# Predicted effects of interface mutations in a 71-residue minibinder against a SixA phosphatase family protein from Nigerium

## Sequences and binding site

The target is a SixA phosphatase family protein from Nigerium, possibly one domain of a longer chain. The binder is a helical minibinder.

Target sequence: MTTRTLLLMRHAEAAPSLGSDADRDLTEAGLADARLVGAWLSESIGHLDVVLCSAALRTRRTWSALQDAGVTAGRVEITPALYEASTSDLRDELAGVDDDARSVLLLGHAPGVPSLASWLVGRRGDPAALAQLDRGFPTATLARLTLTTPWNELGSGSAQLSGMRSPERF

Starting binder sequence: MTREEAIEKAREIREEAYETGDLEKALEEGKELLKEYPGDEQAKKVLRQVEKMDIEQALYYIFFAHIFYPP

In silico complex, binder last:
């Protein structure tokens, strides 16, 4: 039995863009939130085997803030496939991760990211974290899931919610 | 309808689905709520996306659309 960690994160707060939605960048508050999450993540996990990051500017900037705070990664894939992806699209992207990866961060958007988290965990996990998930998934929120399945066997209720972290200002 | 009213209604729909197991009723009520609030082009995109999902995935997707769908 191999235990794997999946981190599901919504990008930090972004401003409206004069251009396309994909070009919306982080607000000052969003950047500060991302740096705090990065500091926490750097101390708790430190290194991620794989990062899957949406190609939108706001997700890439969120990842950059995590890196600046000390988070490292083995492989980083920045892809348009995660941009405003459905729950099933996100699961399909995770299914392609090598089974040797023990820790994965998926950095994406609502509603897909929190929907995937809820679908994977059902009602399994830390009661306080589950209650928090039921209340919402503000920008810069990170859910920590543990699972024992291969990445291509993610299914309803196949993971446990081991933690949730949201900016306090939400 | 305000955003807060829509969020609370969405939560009620979800809770009833948990209690009764009637996921199809919950999905139809969630879709109708999303058409009412915000009822814009982004809401229409969400409605089209859920057609590609199984019912559990669709319910989670619609619920989170209400909570996080703009401002």

All structures here are computed models, and the binding outcomes are predictions derived from them, not laboratory measurements.

The target's site combines a nonpolar surface, including P111, P114, L133 and W119, with polar and charged residues such as R10, S115, D134 and S156. In the starting model, binder helix 4 supplies most of the contacts. Its Y60, Y61, F64 and F68 lie against the target, while Q57 touches the target's T87 and W119 and E56 hydrogen-bonds to the target's S156. From helix 1, binder R14 forms a salt bridge with the target's D134. Each design below carries two mutations and is compared with the best design so far, the parent. At first, the parent is the starting binder.

## E to Q at position 56, F to Y at position 68

In comparison to the parent, the binder carrying E to Q at position 56 and F to Y at position 68 shows a predicted loss of affinity for the target. In the parent, E56 hydrogen-bonds to the target's S156, and F68 rests against R10, A110, P114, G136 and F137. The model of the new pair gives no reliable placement, so its contacts cannot be read. One possible reason is that Y adds a polar hydroxyl to a largely nonpolar contact without adding a charge to pair with R10. The parent is unchanged.

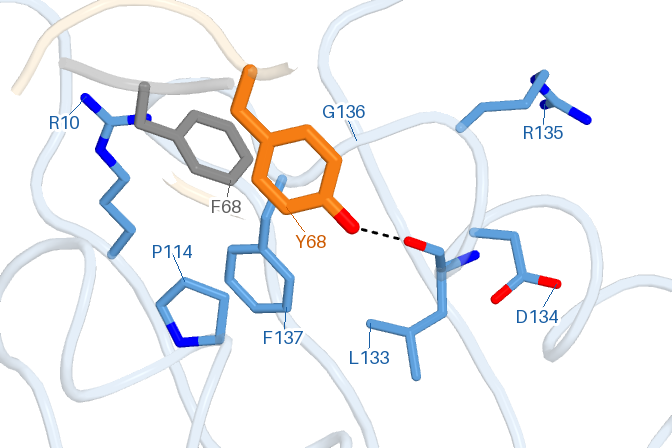
Close-up of F to Y at position 68 with target residues R10, P114, L133, D134, R135, G136 and F137; the old side chain is gray, the new one orange and the target blue. These views use one predicted model apiece and draw its polar contacts as dashes; only those that persist from model to model count as bonds in the text.

## R to L at position 14, Q to L at position 57

Introducing L at both position 14 and position 57 lowers the binder's predicted affinity for the target by a large margin. R14 has a salt bridge with the target's D134, and Q57 packs against T87 and W119. L at position 14 cannot keep that charge pairing, which probably contributes to the loss. The complex is not modelled with confidence, and the two mutations cannot be separated. The parent stays in place.

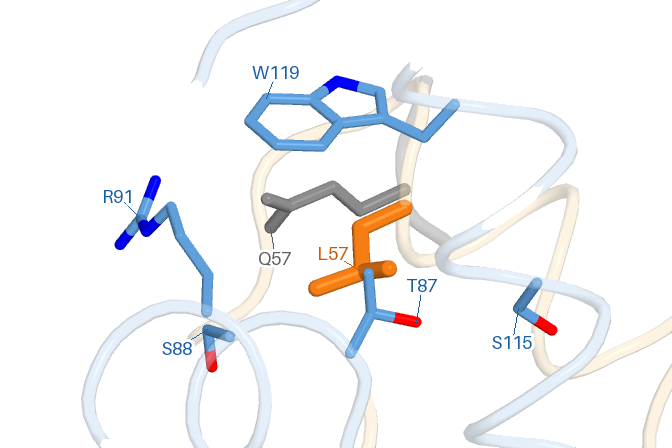
Close-up of Q to L at position 57, laid onto the parent's pose, with target residues T87, S88, R91, S115 and W119.

## Q to S at position 57, Y to I at position 60

For Q to S at position 57 with Y to I at position 60, predicted binding to the target is steady. S57 exchanges packing on the target's T87 and W119 for a hydrogen bond to W119. I60 still packs on S115, S118 and W119, but the backbone hydrogen bond from position 60 to S115 is absent. Elsewhere, binder Q49 gains a hydrogen bond to the backbone of S86. The retained nonpolar packing and new polar contacts may offset what is lost. With no predicted gain, neither mutation is carried forward.

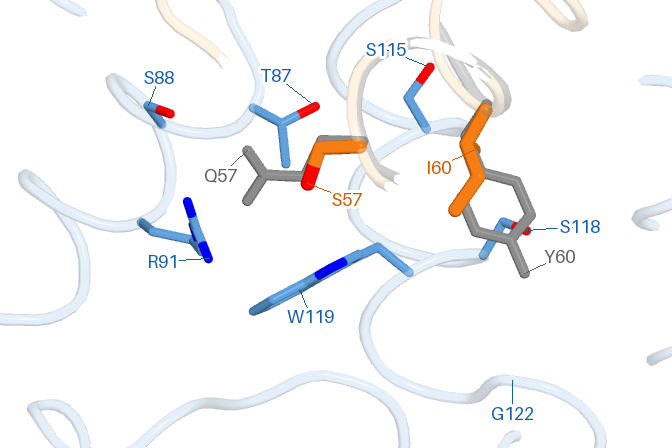
Close-up of Y to I at position 60 and Q to S at position 57 with target residues T87, S88, R91, S115, S118, W119 and G122.

## E to Y at position 56, F to I at position 68

With E to Y at position 56 and F to I at position 68, this binder is predicted to grip the target far worse. The parent's E56 hydrogen bond to S156 and the broad F68 contact around R10, P114 and F137 are both put at stake. I is nonpolar but lacks the aromatic ring of F, so it may cover this surface less well. The interface is too uncertain to show which mutation matters more. The parent does not change.

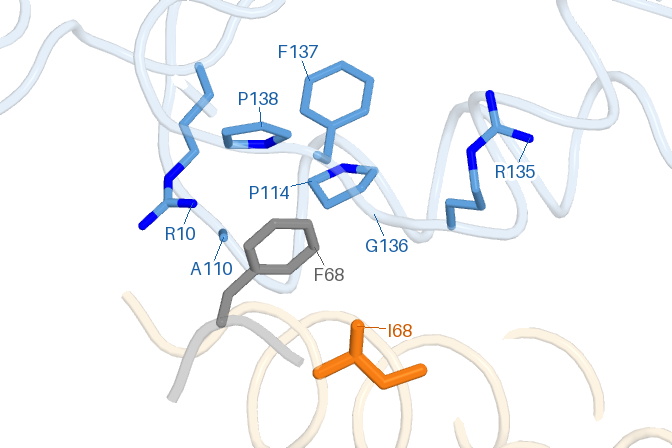
Close-up of F to I at position 68, laid onto the parent's pose, with target residues R10, A110, P114, R135, G136, F137 and P138.

## Q to F at position 57, Y to L at position 61

In comparison to the parent, the binder carrying Q to F at position 57 and Y to L at position 61 shows a predicted loss of affinity for the target. Y61 packs on the target's P111, G112 and S115, and its backbone hydrogen-bonds to S115. L removes the aromatic ring from that contact, a plausible cost, while F57 replaces a polar side chain beside T87 and W119. No dependable arrangement emerges from the model, leaving the two effects entangled. The parent is kept.

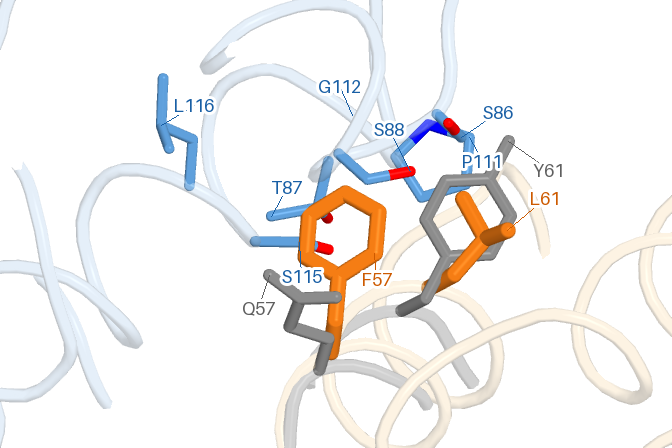
Close-up of Q to F at position 57 and Y to L at position 61, laid onto the parent's pose, with target residues S86, T87, S88, P111, G112, S115 and L116.

## R to P at position 11, Y to F at position 18

Introducing P at position 11 and F at position 18 keeps the binder's predicted affinity for the target about the same. R11 loses its hydrogen bond to the backbone of the target's R135, and P11 makes no lasting contact in its place. Position 18 stays at the edge of the site, with only slight contact to R123. Binder E15 gains a salt bridge with R123, and Q57 gains a hydrogen bond to S88, which may compensate for contacts lost elsewhere. The parent carries on without these mutations.

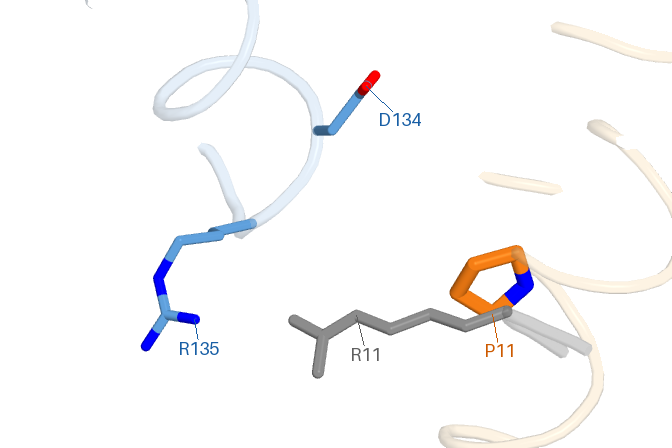
Close-up of R to P at position 11 with target residues D134 and R135.

## M to I at position 53, F to L at position 64

For M to I at position 53 with F to L at position 64, predicted binding to the target is far lower. M53 packs on the target's S86. F64 has a wider role, meeting P111, P114, S115, L133 and G136. Replacing its aromatic ring with L may weaken that nonpolar contact, but the uncertain model cannot assign the loss to either position. The parent remains the reference.

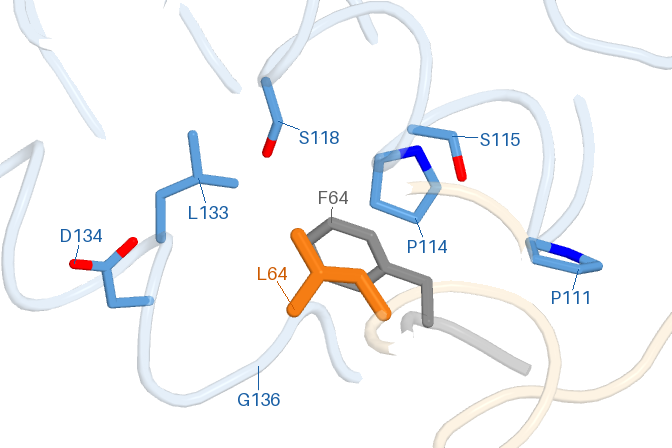
Close-up of F to L at position 64, laid onto the parent's pose, with target residues P111, P114, S115, S118, L133, D134 and G136.

## R to H at position 14, F to V at position 64

With R to H at position 14 and F to V at position 64, this binder is predicted to grip the target far worse. The first mutation replaces the partner of the target's D134; the second replaces F64 at the nonpolar surface around P111, P114 and L133. V is smaller than F and has no ring, so poorer coverage is a reasonable inference. The predicted complex is again unsettled, and the shares of the loss are unknown. Neither mutation enters the parent.

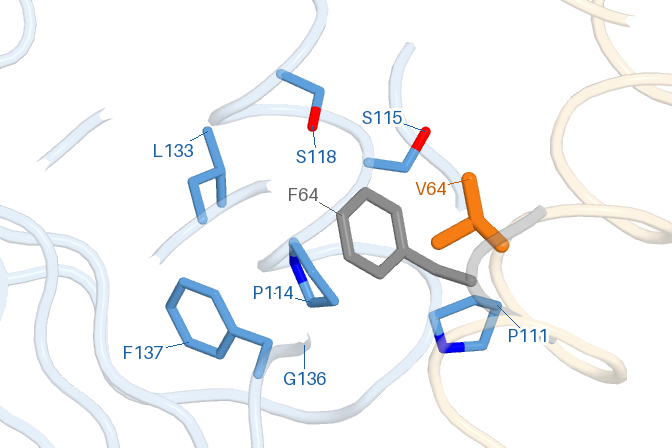
Close-up of F to V at position 64 with target residues P111, P114, S115, S118, L133, G136 and F137.

## Q to L at position 57, Y to W at position 61

In comparison to the parent, the binder carrying Q to L at position 57 and Y to W at position 61 shows a large predicted loss of affinity for the target. W61 keeps an aromatic side chain facing P111, G112 and S115, but it is bulkier than Y and may not fit as well. L57 also gives up the polar character of Q beside T87 and W119. Without a trustworthy pose, neither explanation can be confirmed. The parent is retained.

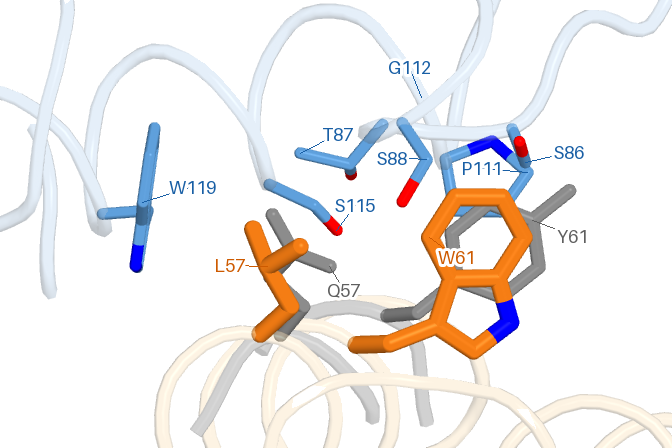
Close-up of Y to W at position 61 and Q to L at position 57 with target residues S86, T87, S88, P111, G112, S115 and W119.

## Y to F at position 61, F to D at position 68

Introducing F at position 61 and D at position 68 raises the binder's predicted affinity for the target by a large margin. F61 keeps the packing on P111, G112 and S115 and adds contact with S86. D68 gives up some nonpolar packing but gains a salt bridge with the target's R10 and a hydrogen bond to the backbone of F137. The new charge pairing is a likely contributor, although the mutations were not tested apart. Both are carried forward, and this design becomes the parent.

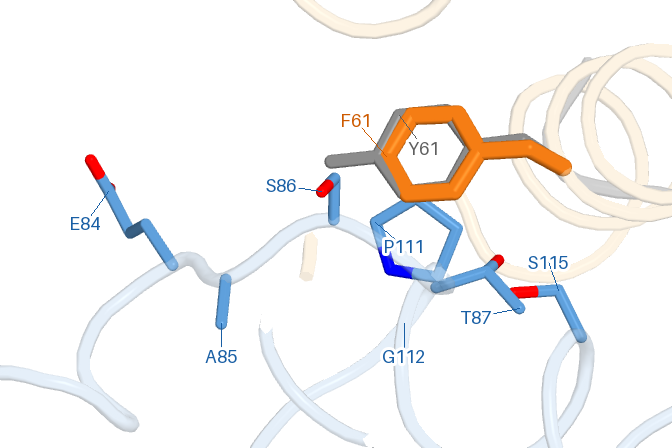
Close-up of Y to F at position 61 with target residues E84, A85, S86, T87, P111, G112 and S115.

## Q to L at position 57, A to G at position 65

For Q to L at position 57 with A to G at position 65, predicted binding to the target is far lower. Q57 lies against T87 and W119, while the small A65 touches P111. G removes even that side chain's methyl group and tends to loosen helices, so it may contribute to the loss. The model does not fix the binder's position convincingly, and L57 may matter too. The parent, with F61 and D68, continues.

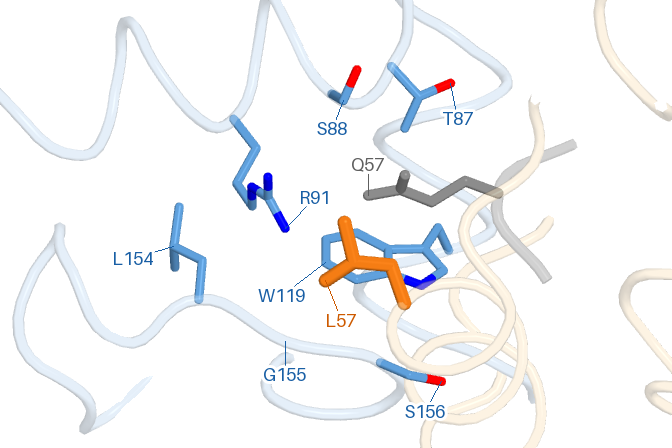
Close-up of Q to L at position 57, laid onto the parent's pose, with target residues T87, S88, R91, W119, L154, G155 and S156.

## Q to Y at position 57, F to H at position 63

With Q to Y at position 57 and F to H at position 63, this binder is predicted to grip the target far worse. Yet the modelled contacts look richer: Y57 packs on T87, S88 and W119 and hydrogen-bonds to R91, while H63 gains a hydrogen bond to the backbone of D134. The binder's E56 loses its hydrogen bond to S156. That single loss does not clearly account for so large a drop, so the contacts leave the result unexplained. The parent is unaltered.

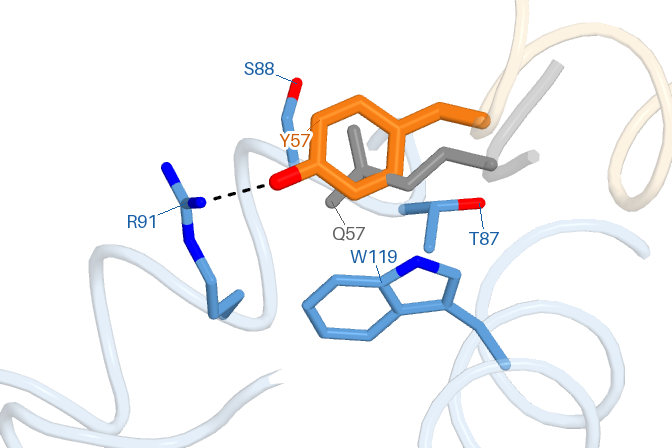
Close-up of Q to Y at position 57 with target residues T87, S88, R91 and W119.

## K to E at position 45, F to A at position 61

In comparison to the parent, the binder carrying K to E at position 45 and F to A at position 61 shows a large predicted loss of affinity for the target. K45 forms a salt bridge with the target's E84, and F61 packs on S86, P111, G112 and S115. E45 would place negative charge near negative charge, while A61 removes the aromatic ring. Either change could be costly, but the poorly defined complex does not separate them. The parent holds its place.

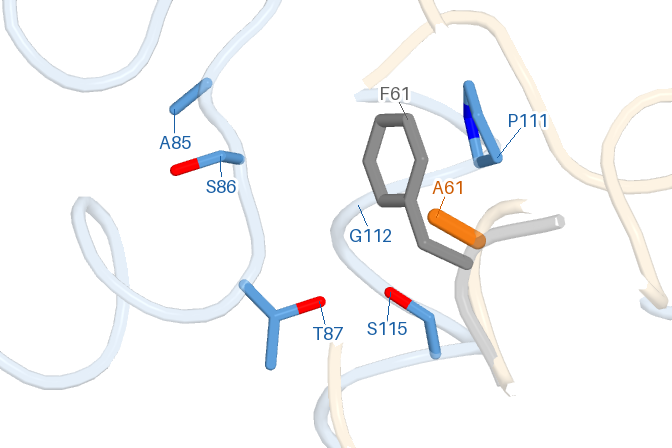
Close-up of F to A at position 61, laid onto the parent's pose, with target residues A85, S86, T87, P111, G112 and S115.

## E to M at position 56, I to K at position 67

Introducing M at position 56 and K at position 67 lowers the binder's predicted affinity for the target by a large margin. M cannot reproduce the charged E56 side chain's hydrogen bond to S156. I67 packs on the target's R135, where K would bring a second positive charge, a plausible source of repulsion. The model offers no secure view of the altered interface, so the balance between these effects is open. The parent is not replaced.

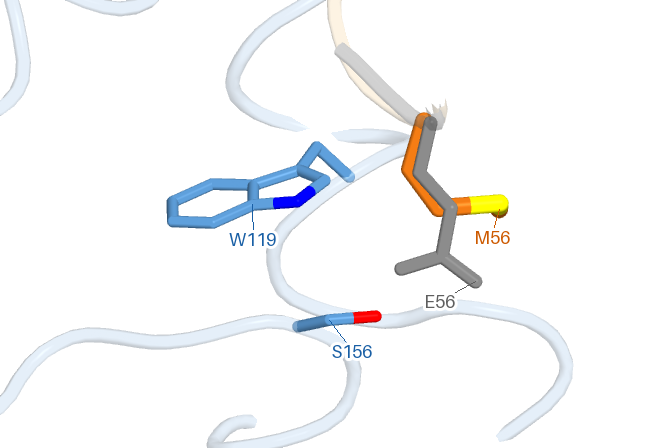
Close-up of E to M at position 56, laid onto the parent's pose, with target residues W119 and S156.

## F to L at position 64, D to V at position 68

For F to L at position 64 with D to V at position 68, predicted binding to the target is far lower. V68 cannot form the parent's salt bridge with R10 or its side-chain hydrogen bond to the backbone of F137. That loss of charge probably matters, but L64 also alters the contact with P111, P114 and L133. The modelled pose is not dependable enough to divide the effect. The parent keeps F64 and D68.

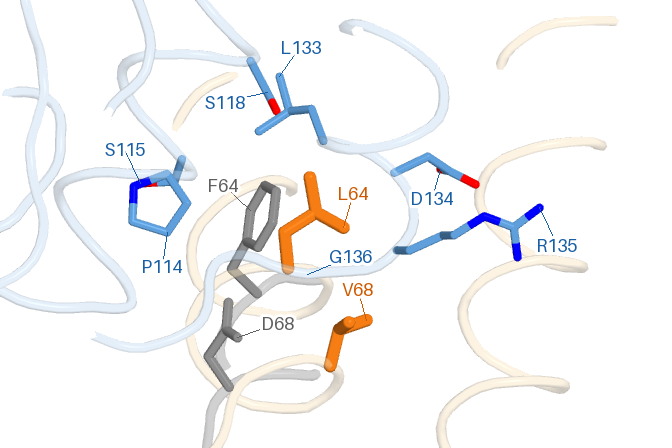
Close-up of F to L at position 64 and D to V at position 68, laid onto the parent's pose, with target residues P114, S115, S118, L133, D134, R135 and G136.

## M to L at position 53, H to F at position 66

With M to L at position 53 and H to F at position 66, this binder is predicted to grip the target better. L53 moves its packing from S86 to S88, while position 66 has no lasting target contact before or after. Elsewhere, K45 packs on E84, D68 packs on G136, and the backbone of P71 hydrogen-bonds to R24. These added contacts may support the gain, but the individual contributions remain unknown. Both mutations are carried forward.

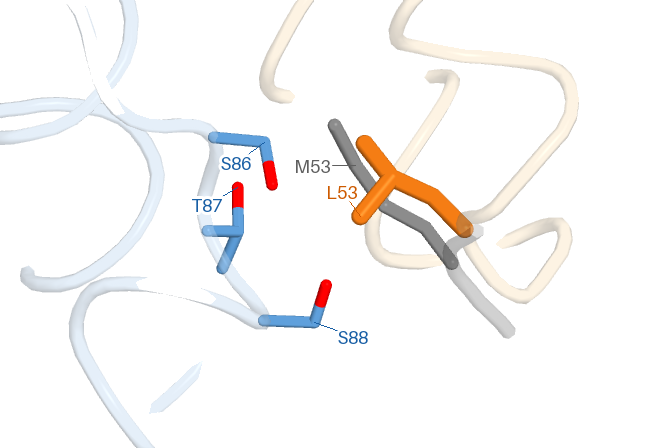
Close-up of M to L at position 53 with target residues S86, T87 and S88.

## Final design

The last design is the overall best, with predicted affinity far above that of the starting binder. It combines F61, D68, L53 and F66.

Final binder sequence: MTREEAIEKAREIREEAYETGDLEKALEEGKELLKEYPGDEQAKKVLRQVEKLDIEQALYFIFFAFIDYPP

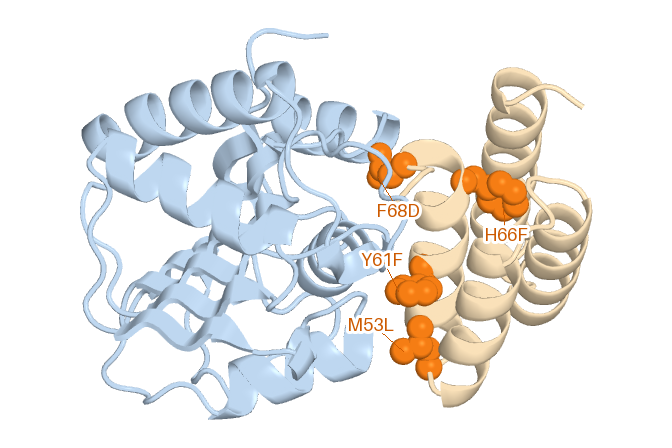
The whole final complex, with the target pale blue, the binder pale orange and the side chains that differ from the start shown as orange spheres.

## What this target wants from a binder

The predictions favor a helix that covers the target's nonpolar surface while placing charges at its edges. Position 64 appears to need F: L and V both accompany large predicted losses, though always beside another mutation. Position 61 favors F, which packs on S86, P111, G112 and S115; Y is workable, while L, W and A all occur in weaker designs.

Position 68 favors D, whose negative charge pairs with the target's R10. F serves in the starting binder, but Y, I and V appear in designs that lose affinity. At position 14, R suits the target's D134, and designs with L or H fare far worse. K at position 45 similarly suits E84, where a negative side chain is best avoided. E at position 56 is the safest choice near S156, since designs with Q, Y or M all lose predicted affinity.

Position 57 favors a polar side chain of modest size. Q is retained throughout, and S is tolerated alongside I at position 60; designs with L, F or Y do worse. Small A at position 65 and nonpolar I at position 67 are also worth keeping, although their replacements were tested only in pairs. L at position 53 is favored alongside F at position 66, with their separate effects unresolved. Position 11 looks more forgiving, since P there, paired with F at position 18, leaves predicted affinity about the same.